# Minibinder design review: phospholipase A2 inhibitor gamma subunit A

This site asks a helical minibinder to cover a broad, chemically mixed surface of strands and loops. Aliphatic and aromatic side chains lie among histidines, amides and charged groups, so burying the former risks cutting the latter off from water without a replacement partner. The target is phospholipase A2 inhibitor gamma subunit A from Gloydius brevicaudus siniticus.

Target sequence: RSCDYCHNIGKDCDGYEHECSSPEDVCGKVFLEISSASLSVRTVHKNCFSSSVCKLGHFDINIGHHSYIRGRINCCEKEPCEDQPFPGLPLSQPNGYYCPGALGLFTEDSTEYEAICKGTETKCINIVGHRHENYPGDISYNLKGCVSSCPLLSLSNSTHEENRNYLEKVECKDAFKIASH

Starting binder sequence: MKSAESILVVILQGSPDDPLPLSVILILNYDQLKKMYKITKKEIEKLISLFKKALKFFKDRLKKSTDEEAKETLKEFIKMAKENIKDLEERLKQ

This is the structural model for those sequences.
């Protein structure tokens, strides 16, 4: 089957149809909201996705320092997929938990700070990822922060596909309680 | 269970032809990154390459866009990307 393939800054994108490959054979529209203290940006992406990715629906990460990433997926049998607006940012207060916060490049040893968890965020996530670039070479990054739930992940380092984006590490643990005095 | 891994790749990295998720994340947080993390010359070259790819994309989309909110965002990102690239190029000379 064929699905639209495109990406853009904004609420929609134009591109071309491409043929899906199993198991990614469901058409989908991904909305991202990427924010820092100074600016919030929305991106949109259309592609083929697996049904399991479509069932997840969303994933949100609080990196700390007013930085966050929100992702939502809306999949459909027949394009165009319906838009679903992001809910407004919840009125979320510090919840007494914290996690290591980090956004670093090319090393797992980036400087950490305390990310103050908010609302229902009671877990810490630690991600190490690799984006393939032919020139001048792959980009490695790490990201840490607060999340509301841990994704169920099983990562194997027994196989490594070259020339592809991949995640080296996804760890998720209970957040730390802030000491009361 | 690969489903959460797959969505994290989409959210953080995009596809091979789609630089947007990672480039936007890094451009927005560049001032923080440079204060909290000392980057090597090779890493500077990789960031310059990624940001130039994103800058080319932002400029092309600005020309074609009819969405006023997207146009404002693109103008701001073009400005930020240019400033970040200039800073990175200056660091590369040191």
């Amino acid at each position: 089957r064929s699905c639209d393939y495109c990406h853009n800054i904004g609420k929609d994108c134009d591109g071309y149809e491409h043929e899906c490959s199993s198991p990614e054979d469901v058409c989908g529209k991904v909305f991202l909201e990427i924010s820092s203290a100074s600016l919030s940006v929305r991106t949109v992406h259309k592609n083929c996705f697996s049904s399991s990715v479509c069932k997840l629906g969303h994933f949100d990460i609080n990196i700390g320092h007013h930085s966050y990433i929100r992702g939502r997926i809306n999949c459909c049998e027949k394009e165009p997929c319906e838009d679903q607006p992001f809910p407004g940012l919840p009125l979320s207060q510090p919840n007494g938990y914290y996690c290591p916060g980090a956004l670093g490049l090319f090393t797992e040893d980036s400087t950490e700070y305390e990310a103050i968890c908010k609302g229902t965020e009671t877990k810490c996530i630690n991600i190490v990822g690799h984006r393939h670039e032919n020139y001048p070479g792959d980009i490695s990054y790490n990201l840490k922060g607060c999340v509301s739930s841990c994704p169920l992940l099983s990562l194997s380092n027994s196989t490594h596909e070259e020339n592809r984006n991949y995640l080296e590490k996804v760890e998720c643990k209970d957040a730390f309680k802030i000491a009361s005095h | 269970m690969k489903s959460a891994e797959s969505i994290l790749v989409v959210i953080l990295q995009g596809s091979p032809d789609d630089p947007l998720p990672l480039s936007v994340i890094l451009i927005l947080n560049y001032d923080q990154l440079k204060k909290m993390y000392k980057i090597t010359k090779k890493e500077i070259e990789k960031l310059i390459s990624l940001f130039k790819k994103a800058l080319k994309f932002f400029k092309d989309r600005l020309k074609k866009s009819t969405d006023e909110e997207a146009k404002e965002t693109l103008k701001e990102f073009i400005k930020m990307a240019k400033e970040n690239i200039k800073d990175l190029e200056e660091r590369l000379k040191q």

The structures and binding effects described here, however plausible, are computed and not measured. Every edit is to the binder, and each mutant is compared with the working design, meaning the best design up to that point.

## 1. I11->L and Q32->S

As a result of I11->L and Q32->S, predicted affinity holds. In helix 1, leucine keeps isoleucine's contacts with target L32 and F59 and adds V30, suggesting that this hydrophobic patch accepts either shape. In helix 2, glutamine only grazes target H65 and Y113, and serine has no steady partner. Neither edit is kept.

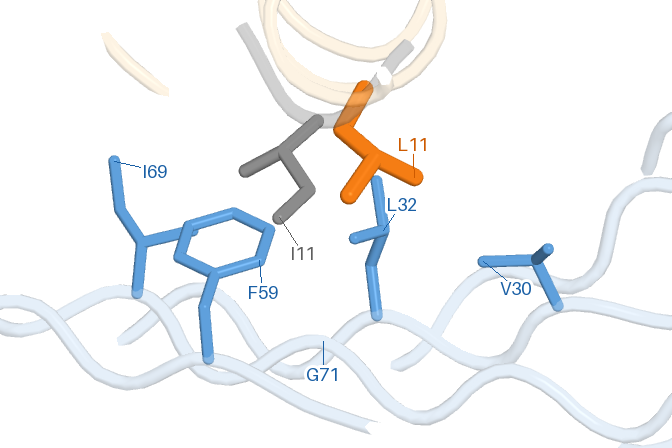
I11->L beside target V30, L32 and F59, with the old side chain gray, the new one orange and target residues blue. Each close-up shows one of several predicted models, with close polar atoms joined by dashes; only those that persist from model to model count as bonds in the text.

## 2. D17->S and E45->L

Versus the working design, the mutant with D17->S and E45->L is predicted to bind about equally well. Loop residue 17 stays against target Y5, trading a backbone hydrogen bond to target H7 for hydrogen bonding with Y5. In helix 3, leucine rests on target P136, which glutamate hardly reaches. Neither exchange shows a net benefit in this pairing, and the working design stands.

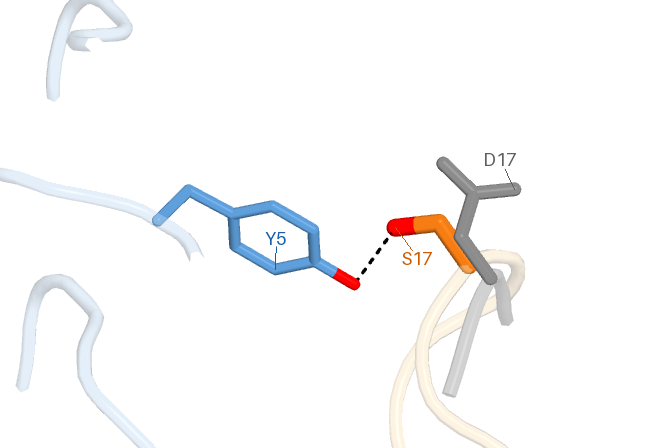
D17->S beside target Y5.

## 3. Q13->V

If the binder takes on Q13->V, its engagement with the target is expected to be impaired. In helix 1, the glutamine side chain hydrogen-bonds to target Y141 and the backbone of Y166. Valine still touches target Y141 and N165 but can hydrogen-bond only through its own backbone. Losing an amide that can pair with the target backbone is a plausible cost. The edit is dropped.

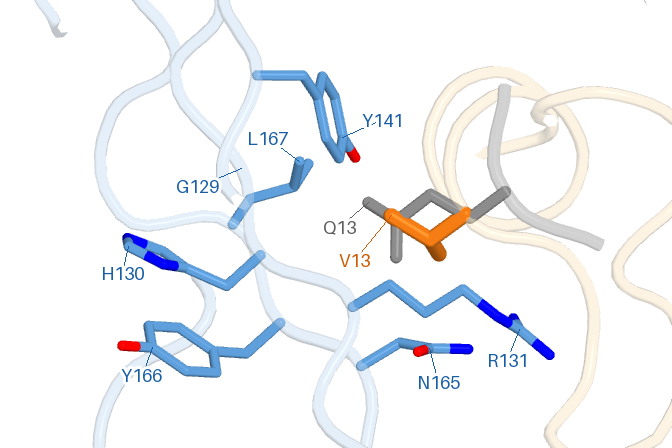
Q13->V among target R131, Y141, N165 and Y166.

## 4. L22->F

The predicted effect of L22->F on binding, judged against the working design, is an improvement. Leucine in helix 2 lies against target R131 and Y141, and phenylalanine keeps both while reaching I139. The larger, flat ring probably fits better beside the tyrosine and the arginine's planar guanidinium group. L22->F enters the working design.

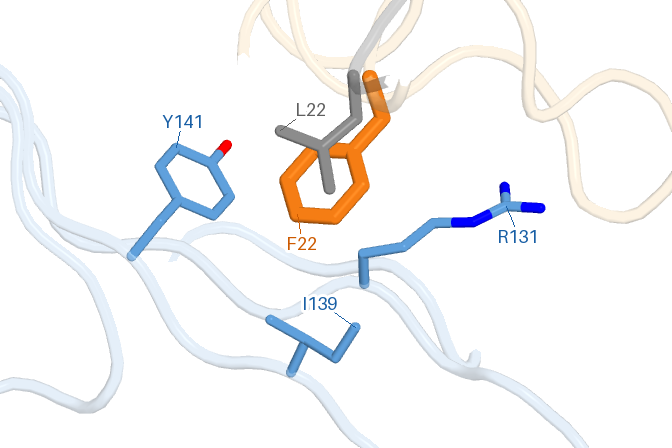
L22->F with target R131, I139 and Y141.

## 5. E5->N

In this binder, E5->N reduces predicted binding. Glutamate in the N-terminal loop touches target S154, whereas asparagine hydrogen-bonds to both S154 and E24 of the target. These local gains do not explain the result. The cost may lie elsewhere, as binder V10 leaves target F49 and binder I11 leaves target L32. Glutamate stays.

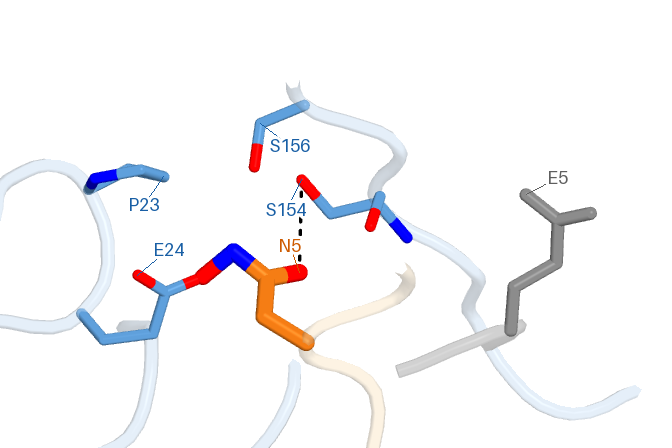
E5->N near target E24 and S154, with the old binder laid onto the new pose.

## 6. S3->G, L26->I and Q32->E

As a result of S3->G, L26->I and Q32->E, modelled affinity is essentially unchanged. Glycine gives the previously unengaged loop position a backbone hydrogen bond to target S21. In helix 2, isoleucine preserves the contact with target L105, while glutamate gives up glutamine's hydrogen bond to target Y113 in the working design. Gains and losses may cancel, and none of the edits is retained.

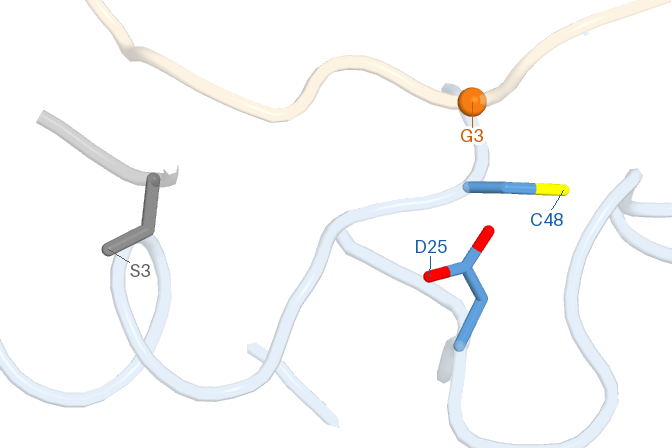
S3->G near target D25 and C48, with the old binder laid onto the new pose.

## 7. N29->F

Versus the working design, the N29->F mutant is expected to be an equally good binder. Asparagine in helix 2 hydrogen-bonds to target S67 and touches L103. Phenylalanine loses that bond but extends to target I34, S36 and I63, and the binder shifts. The wider coverage may only offset the lost bond and contacts lost elsewhere. The edit is set aside.

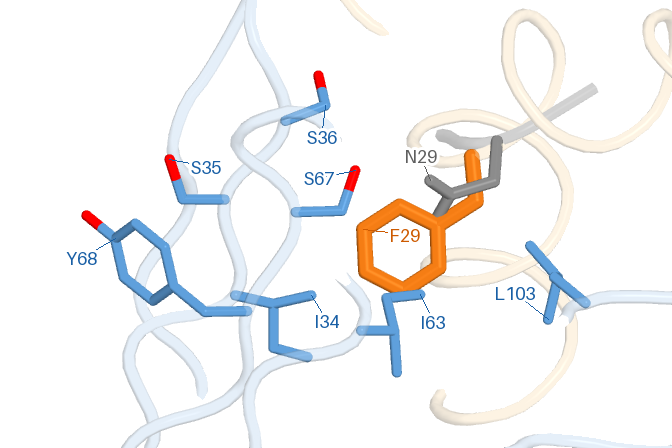
N29->F among target I34, S36, I63, S67 and L103.

## 8. M1->N, M36->Y and K46->M

If the binder takes on M1->N, M36->Y and K46->M, its engagement is predicted to be preserved. The previously unengaged first residue hydrogen-bonds to target S21, and residue 36 in helix 2 moves from target G104 to T111. In helix 3, methionine lies along the target loop around P136 much as lysine does, but lacks its hydrogen bond to the target D138 backbone. The working design is unchanged.

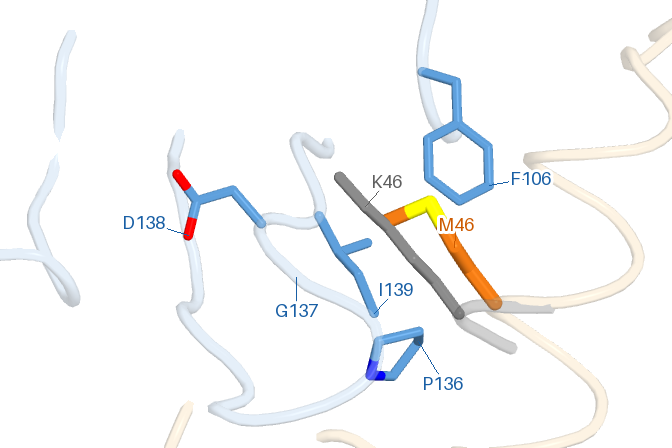
K46->M beside target F106, P136, G137, D138 and I139.

## 9. L8->Y and F77->W

The predicted effect of L8->Y and F77->W on binding is a large reduction. Leucine in helix 1 sits among target F59, I127, P151, L167 and V170, while phenylalanine in helix 4 covers target L39 and V41. The mutant cannot be placed reliably on the target, so its contacts are unknown. Extra bulk, or a hydroxyl in nonpolar surroundings, could be responsible, but neither edit is isolated. Both are discarded.

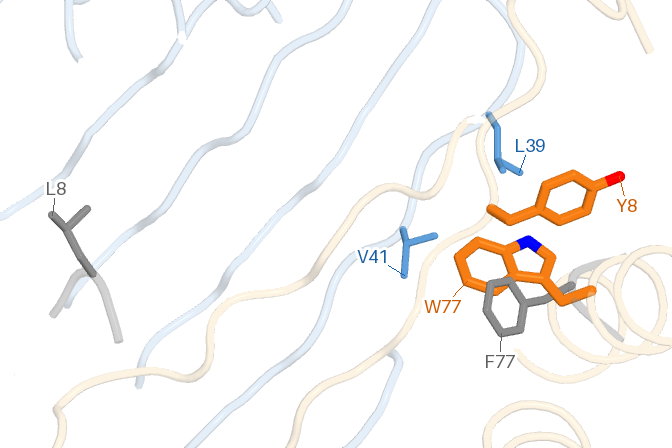
L8->Y and F77->W with target L39 and V41, the old binder laid onto the new pose.

## 10. P19->N and L20->P

In this binder, P19->N with L20->P sharply reduces predicted binding. Loop residue 19 goes from marginal contact to hydrogen bonding with target H7. However, leucine at the start of helix 2 spans target H7, N8, T43 and H45, whereas proline only brushes H7 and R131, and the binder shifts. Lost packing and a relocated backbone constraint are both plausible causes. Neither edit is kept.

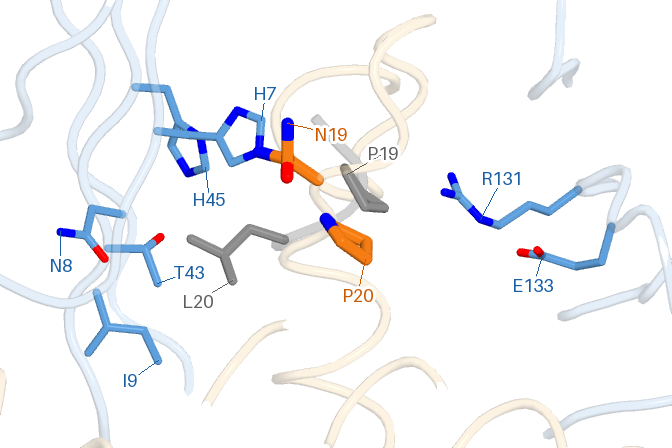
P19->N and L20->P near target H7, N8, T43, H45 and R131.

## 11. V9->D and I39->Y

As a result of V9->D and I39->Y, predicted affinity increases. In helix 1, valine touches target L167, while aspartate has no lasting target contact. In the loop after helix 2, tyrosine takes over isoleucine's contact with target F106. Aromatic pairing may help, as may new contacts at the binder's N-terminus, but the credit cannot be divided. Both edits join the working design.

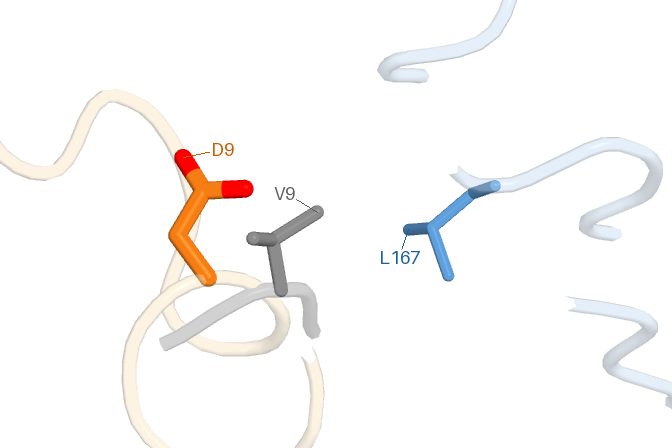
V9->D beside target L167.

## 12. Y37->H, E43->V and F57->Y

Versus the working design, the mutant with Y37->H, E43->V and F57->Y is predicted to be the weaker binder. At loop position 37, histidine keeps tyrosine's hydrogen bond to the target L103 backbone but loses the one to T111, along with contacts to G104 and T107. In helix 3, valine still meets target F106, and the new tyrosine adds a hydrogen bond to target H7. The smaller ring at 37 is a reasonable suspect, though untested alone. All are dropped.

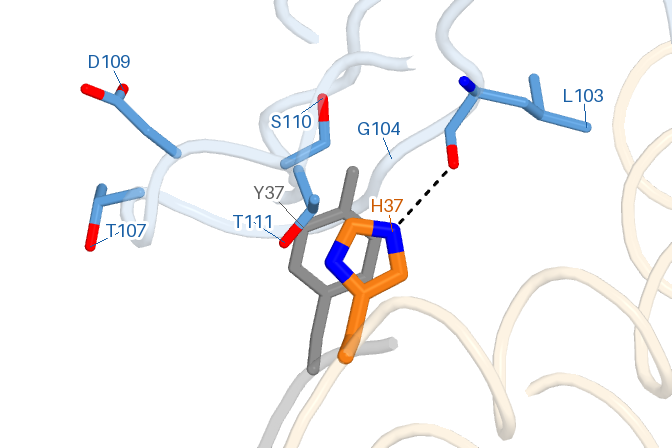
Y37->H among target L103, G104, T107, S110 and T111.

## 13. Q13->N, D18->F and F77->L

If the binder takes on Q13->N, D18->F and F77->L, its engagement is expected to be enhanced. Asparagine loses glutamine's bond to target Y141 but still offers an amide to the target backbone, now at N165. At loop position 18, phenylalanine gives up hydrogen bonds to target Y5, H7 and R131 and only skims H7. Leucine maintains helix 4's contacts with target L39 and V41. These local changes do not explain the gain, although nearby binder L12, S15 and P16 acquire contacts. The edits are carried forward together.

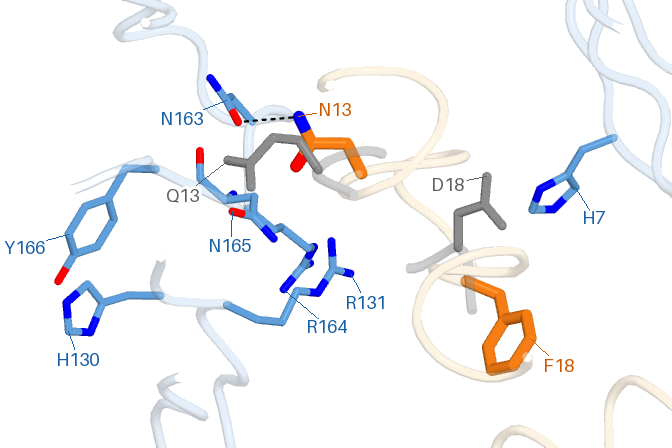
Q13->N and D18->F near target H7, R131, N165 and Y166.

## 14. E45->Y

The computed effect of E45->Y on binding, judged against the working design, is neutral. Both side chains at this helix 3 position make only glancing contact with target P136, which suggests a peripheral site. The edit is not retained.

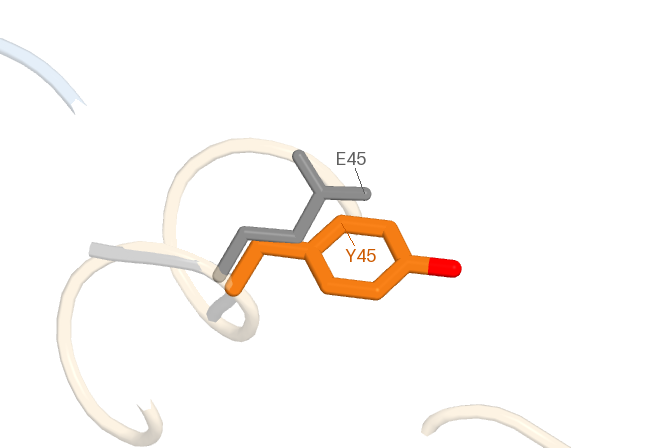
E45->Y, with no target residue close enough to be drawn.

## What the predictions favor

The best design overall is mutant 13, which carries V9->D, Q13->N, D18->F, L22->F, I39->Y and F77->L. It is predicted to bind far better than the start, and its interface is modelled with confidence.

Final binder sequence: MKSAESILDVILNGSPDFPLPFSVILILNYDQLKKMYKYTKKEIEKLISLFKKALKFFKDRLKKSTDEEAKETLKELIKMAKENIKDLEERLKQ

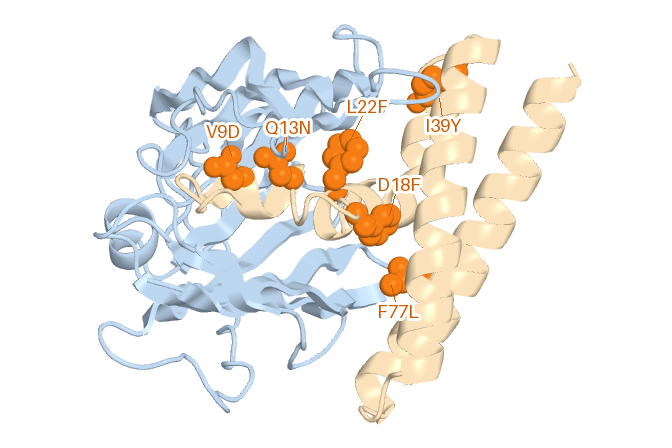
The final complex, with the target pale blue, the binder pale orange and side chains that differ from the start as orange spheres.

The predictions favor a broad hydrophobic face. Binder I7 and I11 meet target F59, and binder L8 meets target I127. Binder L20 lies against target H7 and T43, while binder V24, L28 and L77 gather around target V41. Binder L26, L33 and L47 surround target L105. Phenylalanine at binder position 22 is the only improvement isolated by a single edit, and support for tyrosine at 37 and 39 comes from combined edits.

Among polar contacts, the models favor an amide at binder position 13 that can reach the target backbone. Binder K53 and E69 also form salt bridges with target E133 and R42, respectively, though neither is tested. Binder positions 32 and 45 appear tolerant.

The predictions argue against valine at binder position 13, asparagine at 5 and the combination containing histidine at 37. Above all, they disfavor enlarging 8 and 77 together or moving the proline from 19 to 20, changes that disturb positions where the favored design keeps compact leucine packing.